Researcher: The target is the phosphohistidine phosphatase SixA from Psychrosphaera.

Target sequence: MPIFLYVVRHGEAEAVEVNDEERQLTELGKQEANKTARWLNTQVSEFDTVVVSPYIRAQQTKEIILSQNKAANVITSSQFIPSGIASTAIDELLAYAQANNKTDQHILCVSHMPLVSYLIGELSGYTPIMATAAVAKLQINLEKWNGQLDTLISPEQILL

Starting minibinder: MTKDEVYDEMAKILKEEYGIDLDDSMQKSILKTAVKPYFTKYGDDFDYDDDDQDFNHFLKDFL

The predicted pose of the binder on its target:
């Protein structure tokens, strides 16, 4: 049964704030997220679950993605902040996939470096450096609790 | 500040301010990506009055 996970790093964010969690997307970051949203729309008709970091830049990236994409369920989770633990975040994602109890699923998460790279690495064995608003598509194996990297693309590679 | 000192300071800030412990492979990859523009702009052996502002800027752009 094909289960696909889309791991997205938030778009470019403004640099200086006292509270890191309050940093907002730049105009370039919004443009990046729009390109990623368009690419995701070519891949998925509806996300079964969207999990997003509570940090403003991730929330804004998710809003832009969902302005162009449908989602059945959207969850904000502190397990997806920059200091999150990959194994814990993976357990959460795959638990949602199990709870959805569907044969054909699409899961999206919006998170940060370094966590997104560690997520992909633990699932697939390949640990890429993620550009802002880049997306990794992985095929998930719930029986083995792992996955395989199918596609890694950054906004600059998206010509739509 | 030397290249190694920049790497150590970045790792220290990530751990102390953000609670992020990087393994050696990820640290090298992140630091190459994050600090390359810094060293291109200021050189490898740089003593610039505003370099901690620029350094923190590069660091936060990564997160």
């Amino acid at each position: 049964m094909p289960i696909f996970l889309y791991v997205v790093r938030h778009g470019e964010a403004e640099a200086v704030e006292v509270n890191d969690e309050e940093r907002q997307l730049t105009e370039l970051g919004k443009q990046e997220a729009n390109k990623t949203a368009r690419w995701l729309n070519t891949q998925v008709s509806e996300f079964d679950t969207v999990v997003v970091s509570p940090y403003i830049r991730a929330q804004q990236t998710k809003e832009i993605i969902l302005s162009q994409n449908k989602a059945a369920n959207v969850i904000t989770s502190s397990q997806f902040i920059p200091s999150g633990i990959a194994s814990t975040a993976i357990d959460e994602l795959l638990a949602y996939a199990q709870a959805n109890n569907k044969t054909d699923q699409h899961i999206l998460c919006v998170s940060h470096m370094p966590l997104v790279s560690y997520l992909i690495g633990e699932l697939s064995g390949y640990t890429p450096i993620m550009a802002t608003a880049a997306v990794a598509k992985l095929q998930i194996n719930l029986e083995k609790w792992n996955g395989q990297l199918d596609t890694l693309i950054s906004p600059e590679q998206i010509l739509l | 500040m030397t290249k190694d000192e920049v790497y150590d300071e970045m790792a220290k800030i990530l751990k102390e301010e953000y609670g992020i412990d990087l393994d050696d492979s990820m640290q090298k990859s992140i630091l190459k990506t994050a600090v390359k523009p810094y060293f291109t702009k200021y050189g490898d052996d740089f003593d610039y009055d505003d370099d901690d502002q620029d350094f923190n800027h590069f660091l936060k752009d990564f997160l």

Modeller: All structures and binding outcomes here are computed predictions, not measurements.

Researcher: Suppose the binder gets Asp61→Asn. What happens to binding?

Modeller: Predicted binding stays about the same. In the binder's third helix, Asp61 makes a backbone hydrogen bond to target Arg9. Asn61 only grazes that residue and its surroundings, while binder Lys60 gains contact with target Ala15, perhaps compensating. The starting design remains the running best.

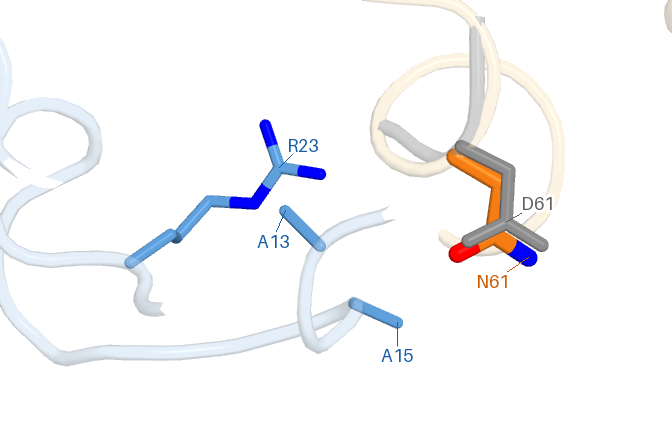
Asp61→Asn beside target Ala13, Ala15 and Arg23, with the old side chain gray, the new one orange and target residues blue. Each close-up shows one of several predicted models, with close polar atoms joined by dashes; the text follows the consensus of the predictions, so the two can differ.

Researcher: Does Thr40→Glu weaken the interaction?

Modeller: No, the modelled interaction is essentially unaffected. Neither side chain at this second-helix position keeps contact with the target, which may explain why the added charge matters little. Binder His57 leaves target Ala15, and the mutation is not kept.

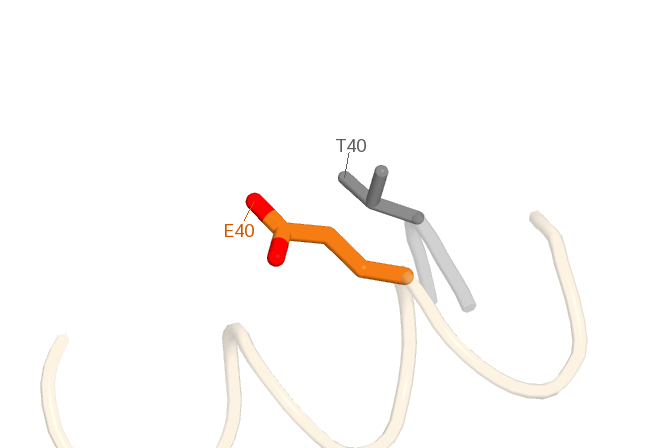
Thr40→Glu, with no target residue close enough to draw.

Researcher: Is the binder improved by Thr33→Arg with Asp61→Asn?

Modeller: It appears not; predicted binding worsens. Thr33, in the second helix, only brushes target Ile129, and the variant has no reliable placement to show what arginine does instead. Asn61 alone is tolerated, so suspicion falls on Arg33 or the combination.

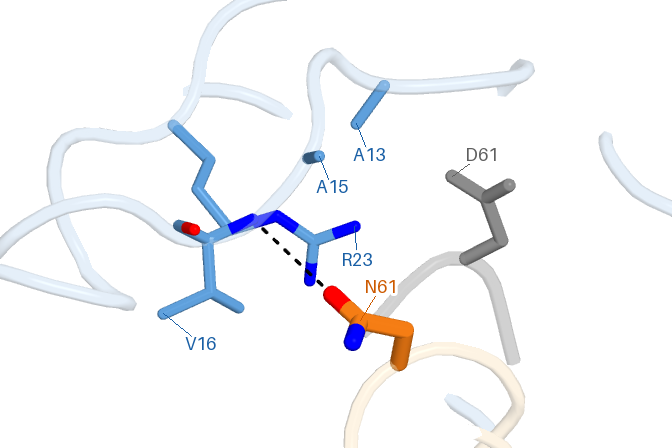
Asp61→Asn with target Ala13, Ala15, Val16 and Arg23.

Researcher: Would a Gly19→Asn variant lose grip on the target?

Modeller: No, its predicted grip is much the same. Either loop residue just skims target Ser83. Elsewhere, gains such as a hydrogen bond from binder Asp61 to the backbone of target Val16 seem to offset packing lost at target Asp20, Ile129 and Ala15. Gly19 stays.

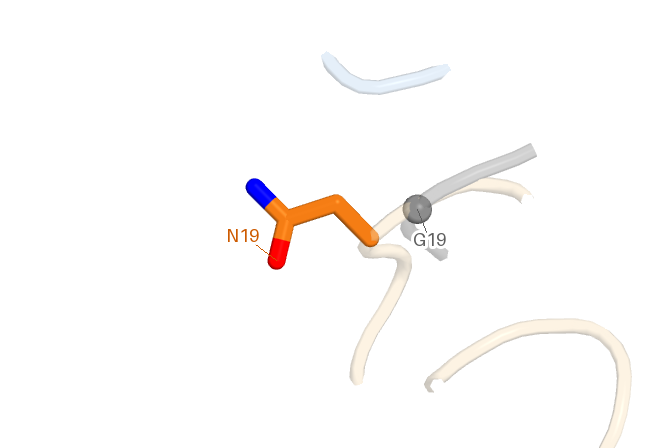
Gly19→Asn, with no target residue near enough to show.

Researcher: Would Thr33→Arg with Thr40→Glu make a stronger or weaker binder?

Modeller: Weaker, by prediction. Neither threonine has much contact to lose, and the variant's position is uncertain, so contacts don't explain it. Glu40 alone is neutral, which again implicates Arg33 in this setting.

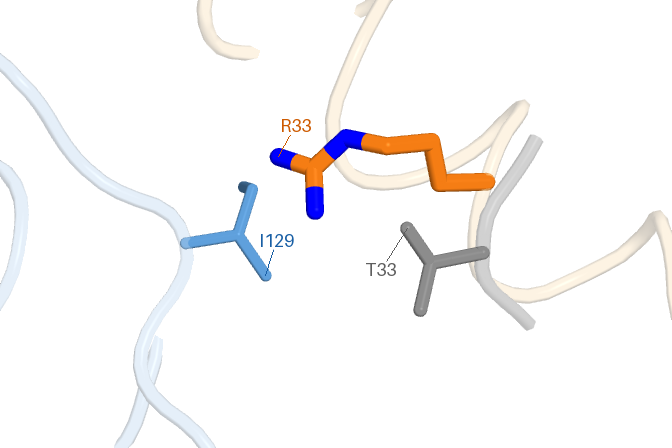
Thr33→Arg near target Ile129, overlaid on the earlier design's pose.

Researcher: Is Thr33→Arg with Pro37→Ile tolerated without loss of affinity?

Modeller: Yes, and predicted affinity even improves greatly. Arg33 hydrogen-bonds to target Thr127, including its backbone, and rests against target Ile129. Ile37 joins it on Ile129, where proline had no lasting contact. Binder Met26, Gln27 and Ile30 gain packing against target Gly121, Tyr118 and Ser117 respectively, while binder Leu22, Asp23 and Ser29 lose contacts.

Replacing proline may regularize the second helix and position the arginine, but Ile37 is never seen alone, so the credit belongs to the pair. This becomes the running best.

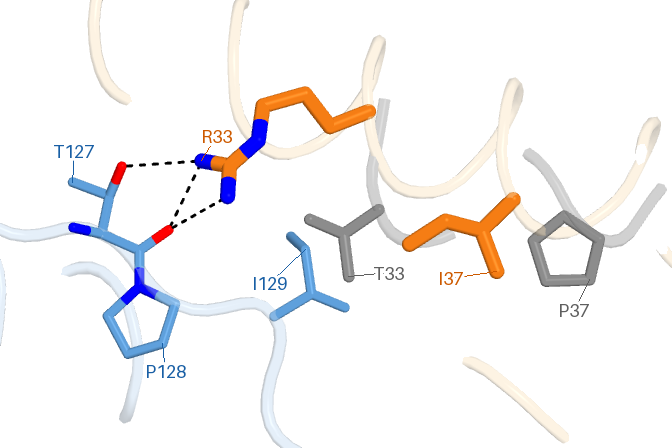
Thr33→Arg and Pro37→Ile with target Thr127, Pro128 and Ile129, the old binder overlaid on the new pose.

Researcher: Suppose Ile30→Val is added. What happens to binding?

Modeller: Predicted binding increases. This second-helix residue keeps its packing against target Ser117, Tyr118 and Ile129 but no longer reaches Thr127. Binder Arg33 also loses a hydrogen bond to that threonine, keeping the one to its backbone. Those losses don't explain the gain; perhaps valine, one carbon smaller, fits more comfortably. Val30 joins Arg33 and Ile37 in the running best.

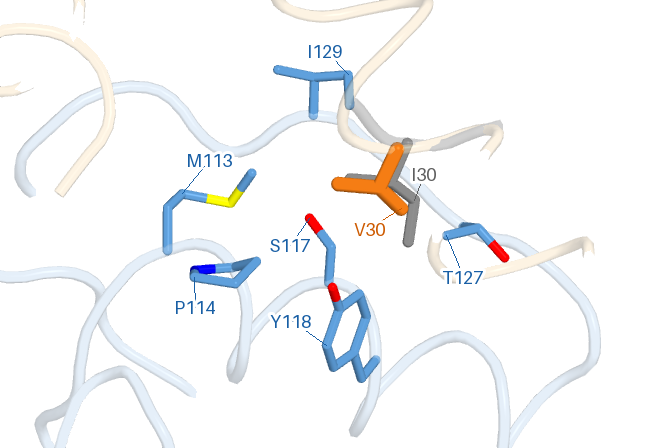
Ile30→Val among target Ser117, Tyr118, Thr127 and Ile129.

Researcher: Does Val30→Met with Arg33→Tyr weaken the interaction?

Modeller: Yes, the predicted interaction weakens sharply, and no dependable bound arrangement emerges. Methionine may crowd valine's site, and tyrosine may miss arginine's hydrogen bond to target Thr127, but their effects can't be separated.

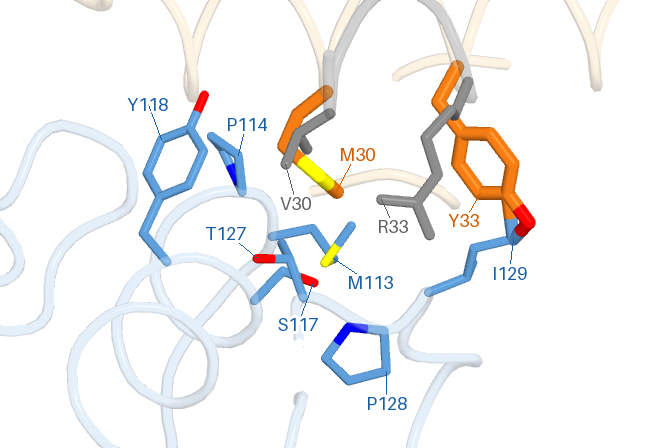
Val30→Met and Arg33→Tyr with target Ser117, Tyr118, Thr127 and Ile129.

Researcher: Is the running best improved by Asp61→Asn alone?

Modeller: It appears not; predicted binding is far worse, and the binder's placement becomes uncertain. Asparagine could in principle keep the backbone bond to target Arg9, so the loss of negative charge near target arginines may matter. Yet the starting design tolerates this mutation, so any such need depends on the rest of the binder.

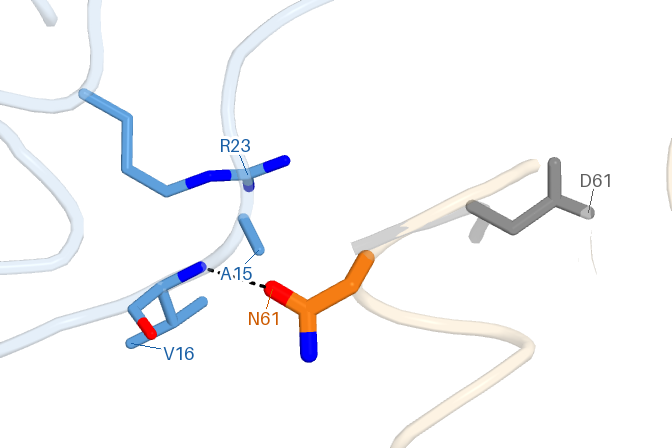
Asp61→Asn near target Ala15, Val16 and Arg23.

Researcher: With Ile20→His and Arg33→Ser, would the binder lose grip?

Modeller: Yes, its modelled grip loosens greatly, leaving no trustworthy pose. Ile20, in a binder loop, nestles against target Pro82, Ser83 and Pro114. Histidine may be too polar for that patch, and serine too short to reach target Thr127. Either could be responsible.

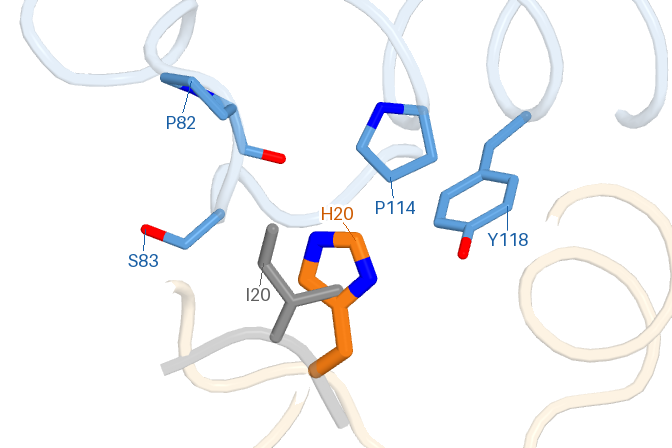
Ile20→His with target Pro82, Ser83 and Pro114, overlaid on the earlier pose.

Researcher: Would you call a variant with Val30→Leu and Asn56→Lys stronger or weaker?

Modeller: Much weaker, in the predictions. Leu30 keeps valine's partners and adds target Met113, while position 56, in the third helix, makes no steady contact either way. The contacts offer no clear cause. Leucine's shape or lysine's charge might be unfavorable, and touching more of the target need not mean fitting better.

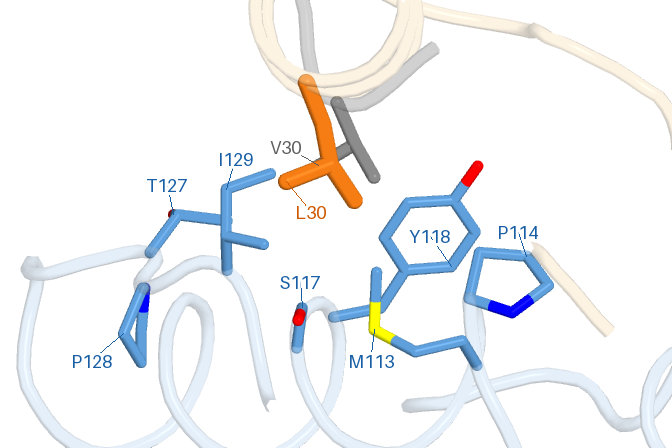
Val30→Leu among target Met113, Ser117, Tyr118 and Ile129.

Researcher: Is Lys60→Ile tolerated without loss of affinity?

Modeller: No, much of the predicted affinity is lost. Lys60, in the third helix, lies against target Ala15, Val16 and Arg23 and makes a backbone hydrogen bond to that arginine. Ile60 holds no steady contact, and the binder sits differently. A short, branched side chain seems a poor substitute for lysine's flexible reach.

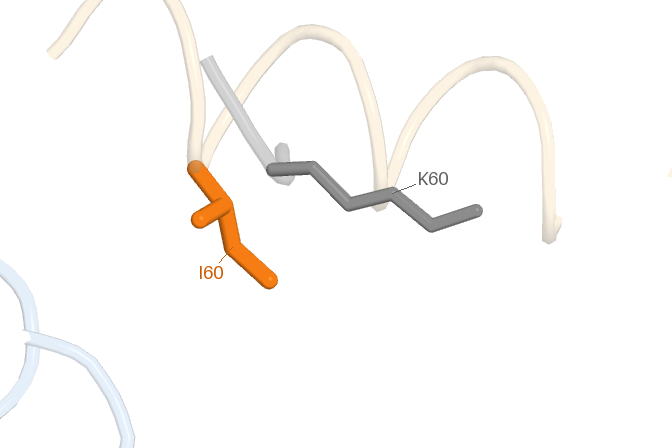
Lys60→Ile, the old binder overlaid on the new pose, with no target residue close enough to draw.

Researcher: And with Lys60→Met, what happens to binding?

Modeller: Computed binding decreases steeply. The pose changes again, with Met60 meeting target Pro114 instead of lysine's partners. Methionine is also long and flexible, so reach alone seems insufficient, and lysine's charged tip may matter too.

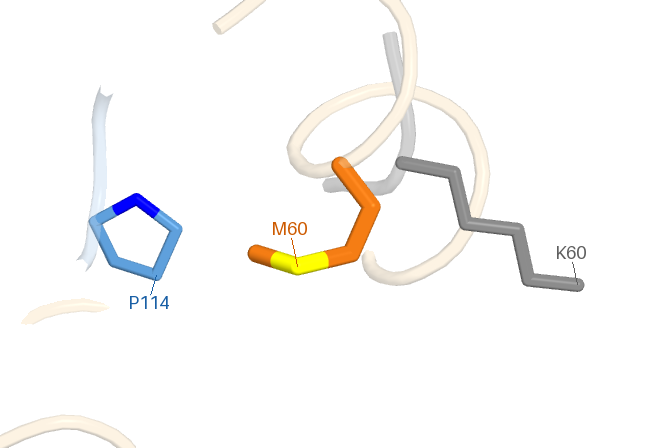
Lys60→Met with target Pro114, the old binder overlaid on the new pose.

Researcher: Does Asp61→Asn with Phe62→Trp weaken the interaction?

Modeller: Yes, it is predicted to weaken severely, with no clear docking position. Phe62, ending the third helix, sits against target Met113 and Pro114 and bonds through its backbone to target Arg9. Tryptophan may be too bulky, but Asn61 alone already costs this design heavily, so tryptophan's part is unknown.

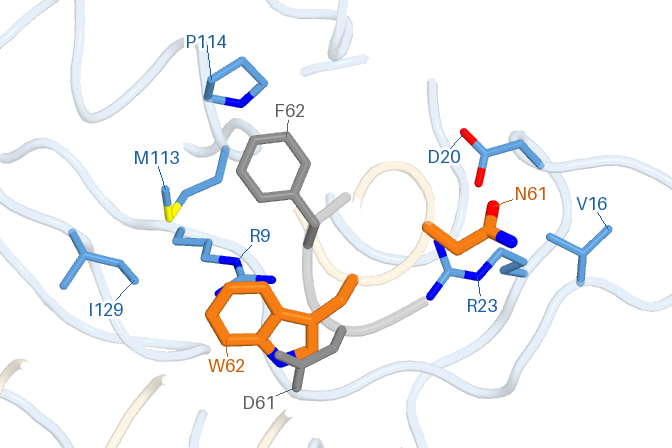
Asp61→Asn and Phe62→Trp with target Arg9, Arg23, Met113 and Pro114.

Researcher: Is the binder improved by Arg33→Tyr with Ala34→Phe?

Modeller: It appears not; expected binding falls a long way, and the complex is poorly defined. Ala34 only lightly touches target Ile129. Adjacent aromatic rings might crowd that surface while sacrificing arginine's bond to target Thr127, though neither mutation is isolated.

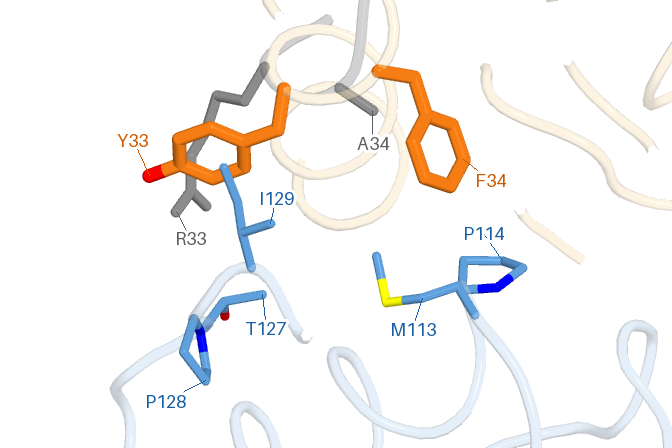
Arg33→Tyr and Ala34→Phe near target Thr127, Pro128 and Ile129.

Researcher: Would a variant with Met26→His and Gln27→Asp lose grip?

Modeller: Yes, its predicted grip is far looser, with no settled pose. Both original second-helix residues lean on target Tyr118, and Met26 also reaches target Gly121 and Thr127. A polar ring and a short acid may cover this surface poorly, and target Glu122 might repel the aspartate.

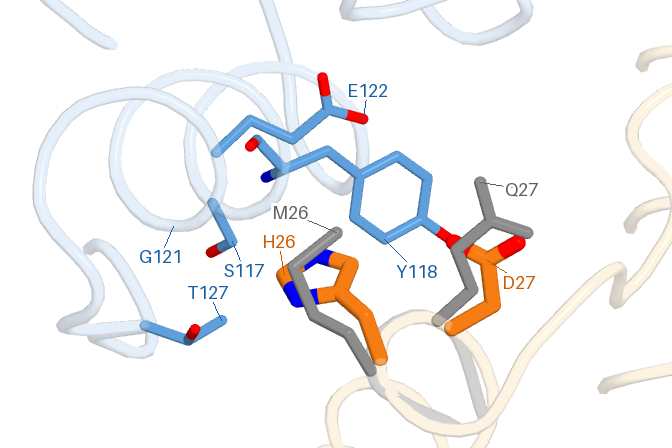
Met26→His and Gln27→Asp with target Tyr118, Gly121 and Glu122, overlaid on the earlier pose.

Researcher: Would Arg33→Phe with Leu63→Thr give a stronger or weaker binder?

Modeller: Far weaker, as modelled, and without a reliable placement. Phenylalanine's side chain cannot hydrogen-bond to target Thr127. The binder's terminal Leu63 bonds to target His10 through its backbone, which threonine could also do, but a contribution from that mutation can't be excluded.

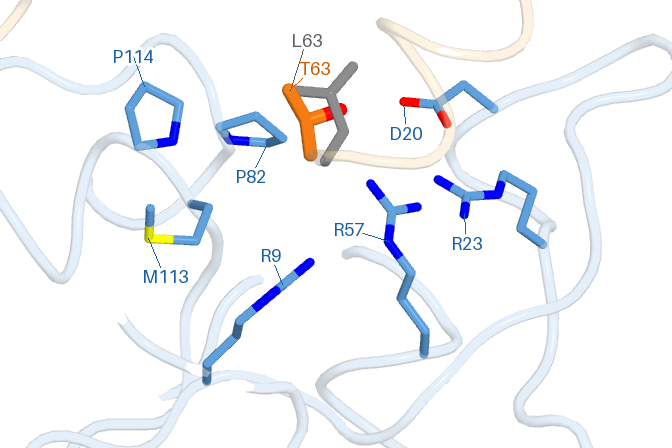
Leu63→Thr among target Arg9, Arg23, Arg57 and Met113.

Researcher: Is Tyr18→Ala with Phe62→Val tolerated without loss of affinity?

Modeller: No, predicted affinity drops heavily, and the bound geometry is uncertain. Tyr18, in the first helix, rests on target Asp20, while Phe62 covers target Met113 and Pro114. Removing both rings probably leaves gaps, though their separate costs are unknown.

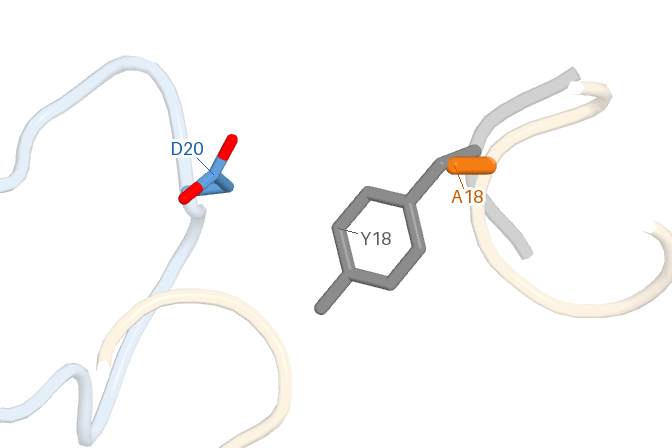
Tyr18→Ala beside target Asp20, overlaid on the earlier pose.

Researcher: Suppose Met26→Leu and Ile37→Thr come together. What happens to binding?

Modeller: Predicted binding decreases greatly, and no convincing pose remains. Branched leucine may not follow methionine's path across target Tyr118, Gly121 and Thr127, while threonine offers target Ile129 less hydrophobic surface. Either could matter, and neither is kept.

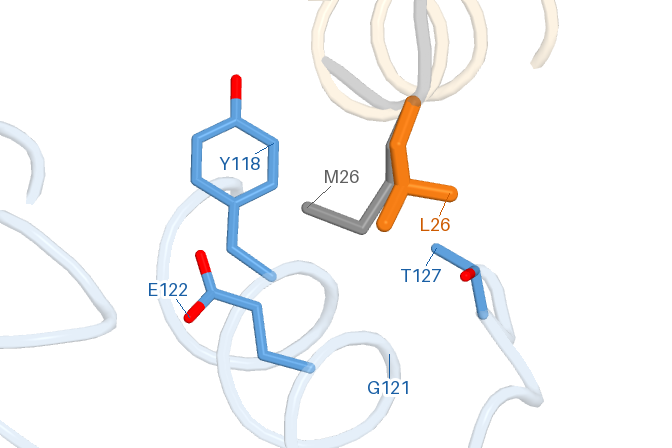
Met26→Leu with target Tyr118, Gly121 and Thr127, overlaid on the earlier pose.

Researcher: Which design is best overall?

Modeller: The one carrying Ile30→Val, Thr33→Arg and Pro37→Ile. It is predicted to bind far better than the start, with a confidently modelled interface.

Its sequence: MTKDEVYDEMAKILKEEYGIDLDDSMQKSVLKRAVKIYFTKYGDDFDYDDDDQDFNHFLKDFL

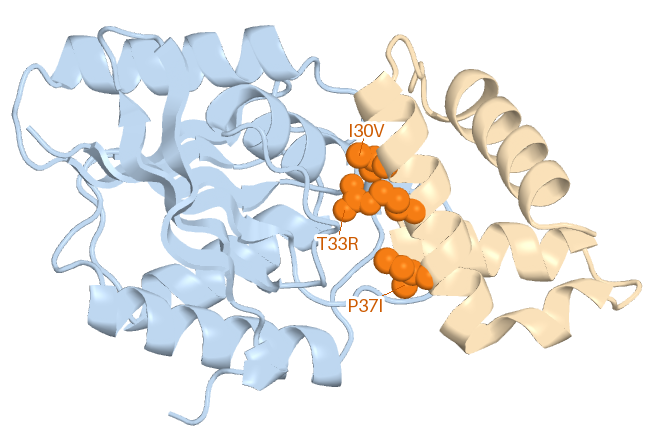
The final complex, target pale blue and binder pale orange, with side chains that differ from the start as orange spheres.

Researcher: What does this target want from a binder?

Modeller: The predictions favor a second helix fitted to target Ser117, Tyr118, Thr127 and Ile129. That means flexible Met26 and Gln27, a compact valine at 30, and Arg33 donating a hydrogen bond to the target's backbone, accompanied by hydrophobic Ile37. Binder Ile20 and Phe62 supply nonpolar packing around target Pro114, and binder Tyr18 lies against target Asp20. At the binder's end, residues 60 to 63 offer backbone hydrogen bonds to target Arg23, Arg9 and His10, with lysine preferred at 60 and aspartate at 61.

They disfavor hydrophobic replacements for Lys60, Asn61 in the final design, and Arg33 while Pro37 remains. Larger residues at 30, replacing Arg33, and smaller or more polar packing residues also look risky, though that evidence comes mostly from paired mutations.